# Varying a minibinder against a bacterial aldolase

The surface that this binder covers on 2,4-dihydroxyhept-2-ene-1,7-dioic acid aldolase, from Gammaproteobacteria, is mostly helical. It is rich in histidine, lysine and arginine, with nonpolar side chains alongside.

Target sequence: MNHHVTTQIQTPDGSKYLRHLCKHFNHKVQAEWDDQQGRVFFDMGTCAFHATESMLTIECQAASDEALEVVKDIVKSHFDRFARREAVELTWGTTG

Starting binder, 63 residues: NDSYLGIDEMDEKDFARLRSLASRVADYKQGRSGESKREFEDLLDDFLVFSQLYEMWADENLQ

The two are predicted to dock like this:
């Protein structure tokens, strides 16, 4: 059973954040991206990114709750750093 | 350990890459580069991403 979480961030800069995150992670793990979509393949899970003109959607998956929490933490800490000067913060939506 | 099993680790090649990126940005700003504006924007993008990697590394490895 796959565990997953999704969040959406209202921002006109979604393509920029997507590109920066994928480039950053691609130093250690496989990642692929273009202006509108990206995917990062962590050892314990994956994340997909989709950007429109006003929205960035981030969707992470993992095989367990523990692995999903690790992926969520990695993505949030790095996004928040890239976005800190624009006062944008990632908040994970919960299934619960 | 640290964040995600080395996701923000840097080795000698990573530090060399950061130094090279910084040097190339400086070269462009001083007029020493034949790069186009578009090429510089790509270079600056990489420099900012790699600077972020360094910040994450420093938080884990320096006090």
């Amino acid at each position: 059973m796959n565990h997953h979480v999704t969040t959406q961030i209202q921002t006109p800069d979604g393509s920029k954040y997507l590109r920066h995150l994928c480039k950053h992670f691609n130093h250690k793990v496989q990642a692929e991206w273009d202006d509108q979509q990206g995917r990062v393949f962590f050892d314990m899970g994956t994340c997909a990114f989709h950007a429109t003109e006003s929205m960035l959607t981030i969707e992470c998956q993992a095989a367990s709750d523990e692995a999903l929490e690790v992926v969520k933490d990695i993505v949030k800490s790095h996004f928040d750093r890239f976005a800190r000067r624009e006062a944008v913060e990632l908040t994970w939506g919960t299934t619960g | 350990n640290d964040s995600y099993l080395g996701i923000d680790e840097m080795d000698e090649k990573d530090f060399a890459r950061l130094r090279s990126l910084a040097s190339r940005v400086a070269d462009y700003k001083q007029g020493r580069s034949g790069e186009s504006k578009r090429e510089f924007e790509d270079l600056l993008d990489d420099f900012l991403v790699f600077s972020q990697l360094y910040e994450m590394w420093a938080d884990e490895n320096l006090q």

The binder meets this surface mainly through an N-terminal loop and its second helix. Each step modifies the reference, meaning the best design so far, and is compared with it. All structures and binding effects here are computed, not measured.

## Step 1: Y4K/D45W/V49F

In the presence of Y4K/D45W/V49F, predicted binding appears greatly diminished. In the reference, loop residue Y4 lies against target D43, M44 and I74. On helix 2, D45 forms salt bridges with target R19 and K23, while V49 nestles against target H20, K23 and H24. The variant cannot be placed reliably, so lost charge pairing and crowding are only possible causes.

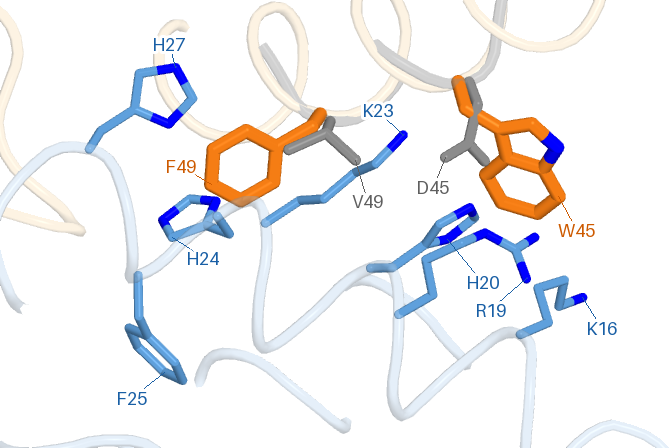
D45W and V49F overlaid on the reference pose, with old side chains gray, new ones orange, and target residues, including R19, H20, K23 and H24, blue. Throughout, dashed lines are the polar contacts of just the one model drawn; some don't hold up in repeat predictions, and the text doesn't count them.

## Step 2: D2P/E9S

For the D2P/E9S variant, the computed strength of binding grows. Loop position 2 makes no lasting target contact either way. E9 only grazes target K28, whereas the shorter S9 hydrogen-bonds to it; meanwhile binder Y4 leaves target M44. The new bond or a loop stiffened by proline could account for the gain. Both changes are kept.

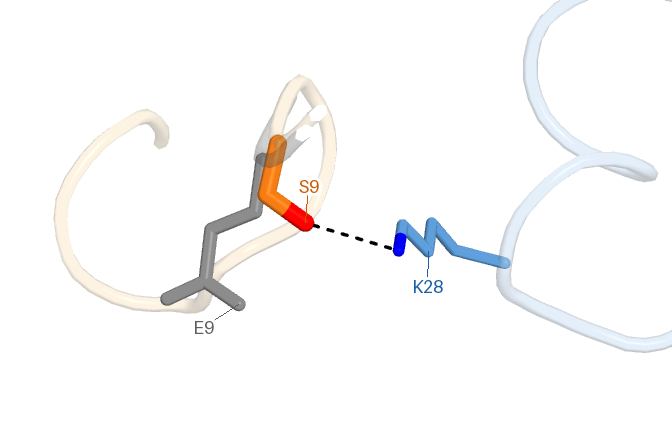
E9S beside target K28.

## Step 3: L5V/D45K

L5V/D45K is flagged for a large predicted affinity loss. Loop residue L5 merely brushes target M44, but D45K puts a positive charge where an acid pairs with target R19 and K23. Repulsion is plausible, although no dependable model of the complex emerges.

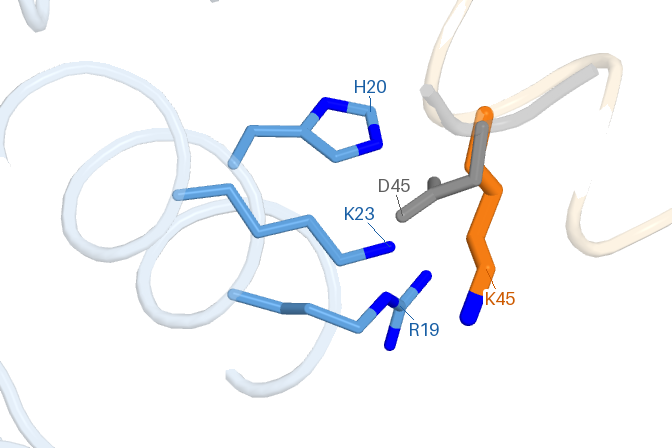
D45K overlaid on the reference pose near target R19, H20 and K23.

## Step 4: S9Y/V49I

S9Y/V49I is predicted to make a much looser binder than the reference. A bulky ring replaces the serine that bonds to target K28, and position 49 grows by one carbon beside target H20, K23 and H24. The new contacts are uncertain, and this step cannot separate the two effects.

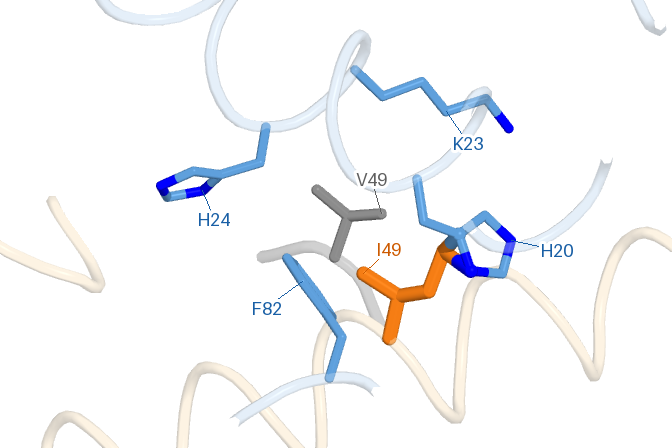
V49I among target H20, K23, H24 and F82.

## Step 5: L53I/D59E

Consider L53I/D59E, which tends to improve modelled binding. Both helix 2 positions keep their partners: I53 rests on target H24 and H27, and E59 pairs with target R81. Elsewhere, binder S9 trades target K28 for a backbone hydrogen bond with target H27, binder D14 leaves that histidine to pair with the lysine, and binder Y4 regains target M44. The benefit may therefore be indirect. This variant becomes the reference.

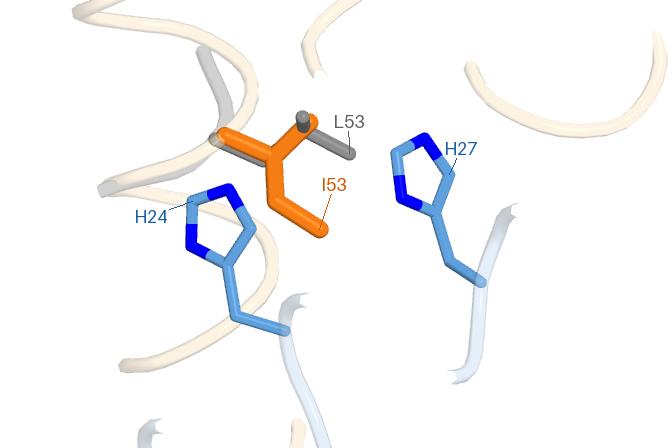
L53I beside target H24 and H27.

## Step 6: F50I

With F50I present, predicted binding appears enhanced. F50, on helix 2, leans on target H27, whereas I50 has no consistent partner. Binder Q52 gains contact with target H24 and a hydrogen bond to the backbone of target H78, although binder D14 and D45 lose their bonds to target K28 and H20, respectively. Removing the ring perhaps lets the helix settle better. I50 is carried forward.

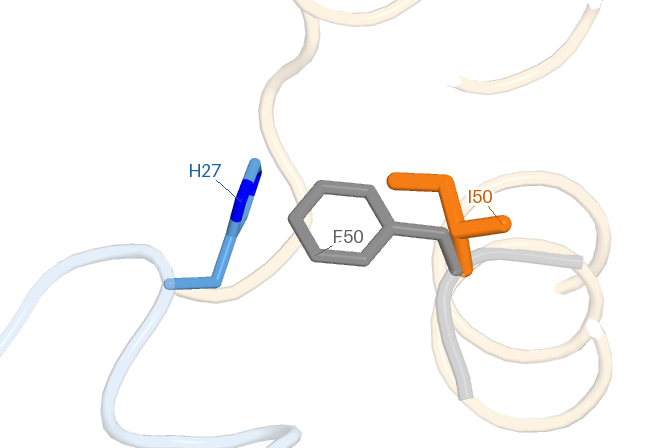
F50I beside target H27.

## Step 7: I53H/E55Q

For I53H/E55Q, the expected strength of binding shrinks sharply. A polar ring replaces the isoleucine against target H24 and H27, and a neutral amide replaces the acid paired with target R81 and R84. Either could be costly, and the binder's placement is unresolved.

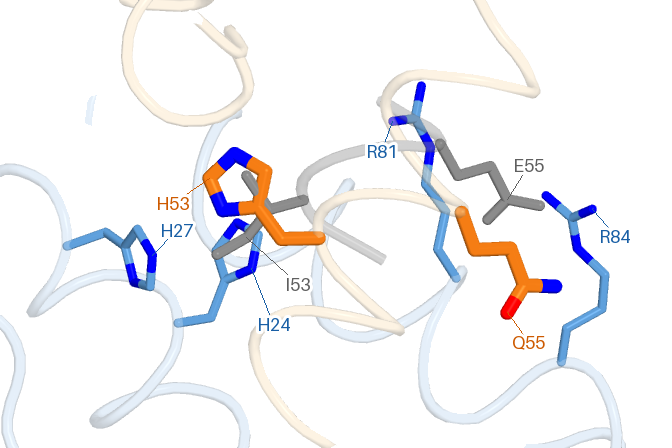
I53H and E55Q with target H24, H27, R81 and R84.

## Step 8: Q52I/E55A

The prediction for Q52I/E55A flags a steep affinity loss. I52 still touches target H24, R81 and F82, but it leaves target H20 and cannot make glutamine's hydrogen bond to the backbone of target H78. A55 gives up the salt bridges to target R81 and R84. Together they suggest that this stretch of helix needs polar interactions as well as packing.

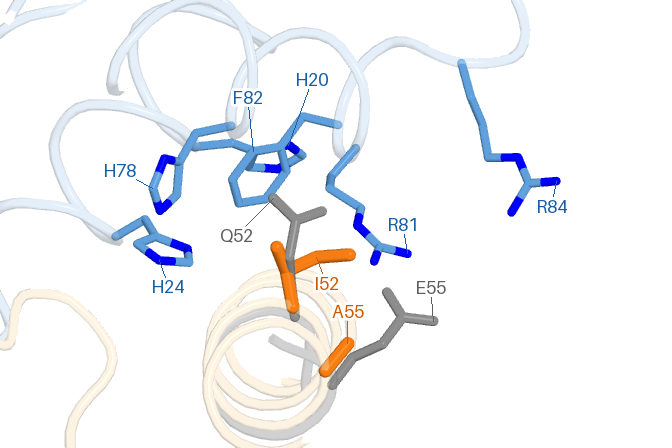
Q52I and E55A with target H20, H24, H78, R81, F82 and R84.

## Step 9: D46Q/Q52S

D46Q/Q52S is expected to loosen binding considerably. On helix 2, D46 hardly reaches target K23, while Q52 sits among target H20, H24, H78, R81 and F82. Serine may be too short to span that site, though there is no trustworthy structure to confirm it.

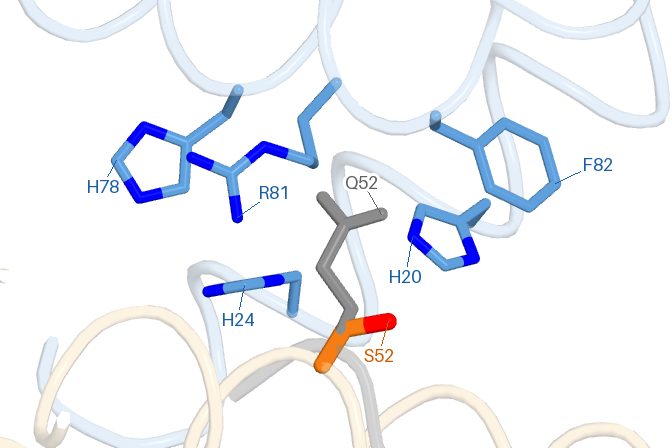
Q52S overlaid on the reference pose among target H20, H24, H78, R81 and F82.

## Step 10: I53A

Take I53A, which worsens computed binding markedly. This change alone leaves the binder without a well-defined position. Alanine's methyl group presumably cannot fill the space that isoleucine occupies against target H24 and H27.

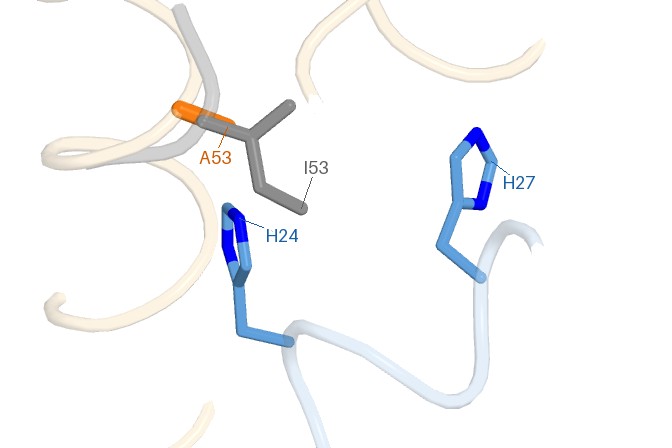
I53A beside target H24 and H27.

## Step 11: G6E/D14H

In the presence of G6E/D14H, modelled binding appears much weaker. G6 lies at the edge of target K28, and D14, on helix 1, rests against target H27. The loop may need glycine's flexibility, or this basic neighbourhood may favor an acid at position 14; the model is too uncertain to say.

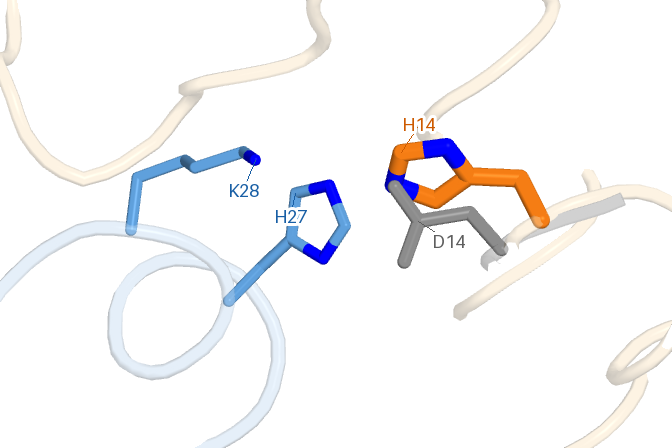
D14H overlaid on the reference pose near target H27 and K28.

## Step 12: M56S

For the M56S variant, predicted binding strength falls steeply. M56 extends from helix 2 onto target S77 and H78, whereas S56 only skims target R81. Binder Q52 also loses contact with that arginine. A restored salt bridge from binder D14 to target K28 does not compensate, suggesting that methionine's long nonpolar side chain supplies important packing.

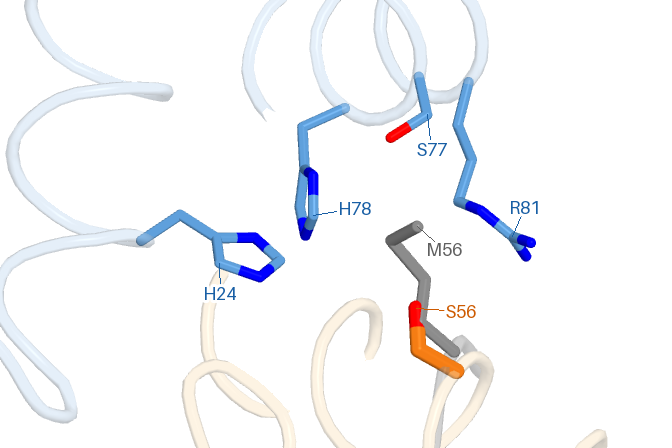
M56S with target H24, S77, H78 and R81.

## Step 13: D8N/V49I/Q52E

D8N/V49I/Q52E is flagged for a predicted affinity gain. In the loop, N8 preserves aspartate's hydrogen bonds to target H24 and H78. I49 narrows its contacts to target K23. E52 exchanges the bond to the target H78 backbone for hydrogen bonds to target H20 and H24, suitable partners for a carboxylate. Binder D11 and D14 gain salt bridges with target K28, while binder E55 loses target R84.

E52 is a plausible contributor, but no change is isolated. Since I49 is tolerated here, S9Y becomes the likelier problem in step 4. All three changes enter the reference.

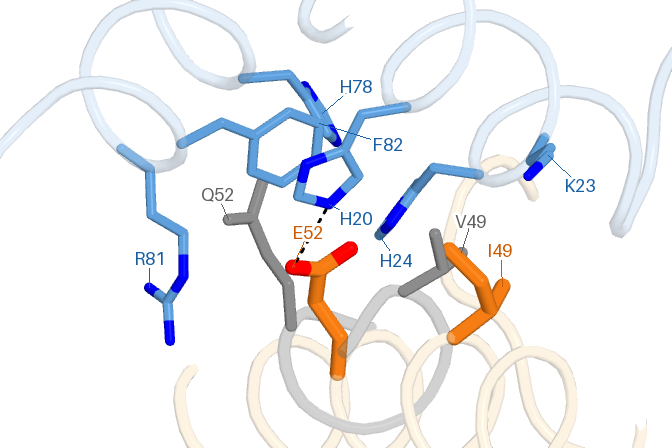
Q52E and V49I with target H20, K23, H24, H78, R81 and F82.

## Step 14: I53K/E55R

I53K/E55R is predicted to give a far looser binder. Lysine replaces the nonpolar contact with target H24 and H27, and arginine replaces the acid paired with target R81. No clear binding arrangement emerges, but added positive charge probably suits this basic surface poorly.

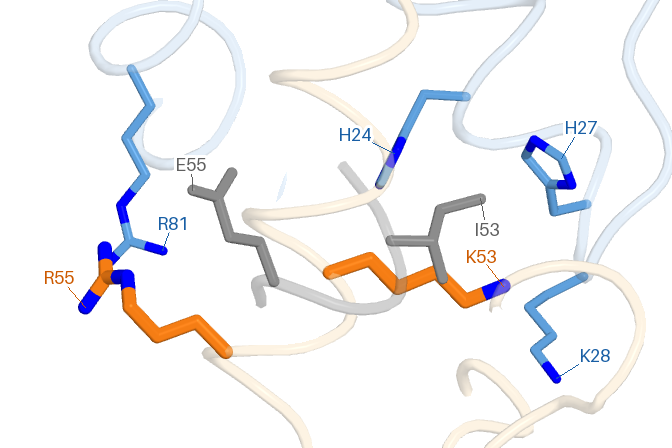
I53K and E55R with target H24, H27, K28 and R81.

## Step 15: D14W/E59Y

Consider D14W/E59Y, which worsens modelled binding severely. D14 pairs with target K28 and E59 with target R81, and neither aromatic replacement can form a salt bridge. With the new geometry undetermined, lost charge and added bulk are both candidate explanations.

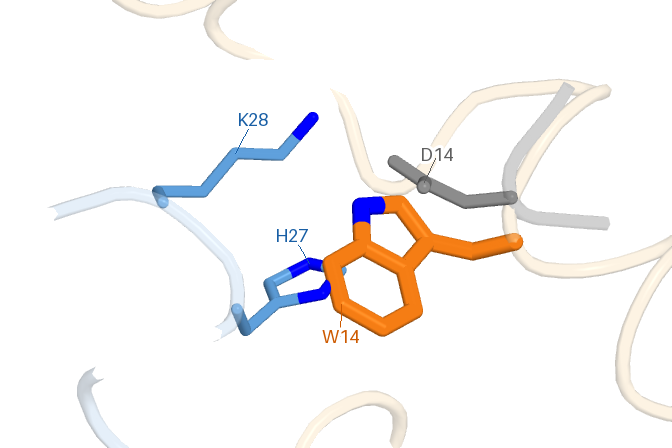
D14W overlaid on the reference pose near target H27 and K28.

## Step 16: Y4W/I7W/D45Y

With Y4W/I7W/D45Y, computed binding appears strongly reduced. In the reference, Y4 touches target I74, I7 fits against target F25, V29 and F42, and D45 pairs with target K23. The tryptophans may overfill the nonpolar patch while tyrosine removes a charge pair, but the variant's own contacts cannot be assigned.

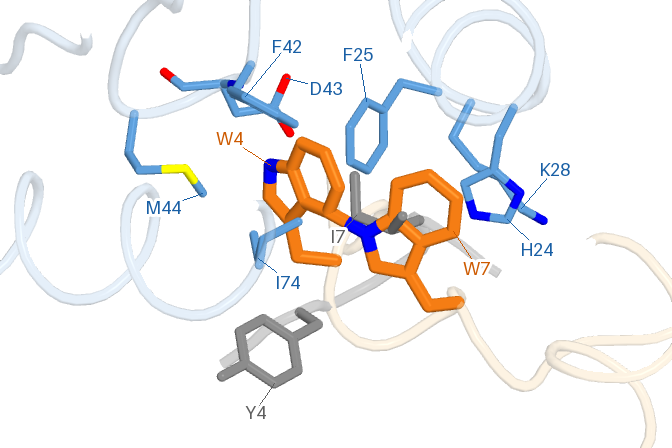
I7W and Y4W near target F25, F42, D43, M44 and I74.

## The resulting design

The best design overall comes from step 13. It carries D2P/D8N/E9S/V49I/F50I/Q52E/L53I/D59E and is predicted to bind far better than the start.

Final sequence: NPSYLGINSMDEKDFARLRSLASRVADYKQGRSGESKREFEDLLDDFLIISEIYEMWAEENLQ

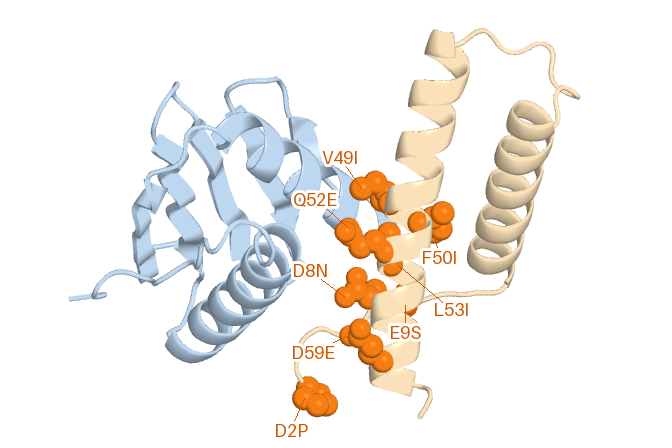
The final complex, with the target pale blue, the binder pale orange, and side chains that differ from the start as orange spheres.

## What this target wants

The predictions favor nonpolar packing from binder I53 on target H24 and H27, and from binder M56 on target H78 and R81; cutting either down to a small side chain is enough for a large predicted loss. They also prefer isoleucine to phenylalanine at binder position 50. Binder Y4 and I7 cover the nonpolar patch and I49 rests on target K23, though none is tested alone.

Around this packing, the favored design offers hydrogen bonds from N8 and E52 to the target's histidines, and acids to its basic residues: D11 and D14 for target K28, D45 for target K23, and E55 and E59 for target R81. Judging from combined changes, the predictions disfavor replacing the acids at 14, 45, 55 and 59 with neutral or positive side chains, putting polar residues at 53, and crowding the loop with larger aromatic rings.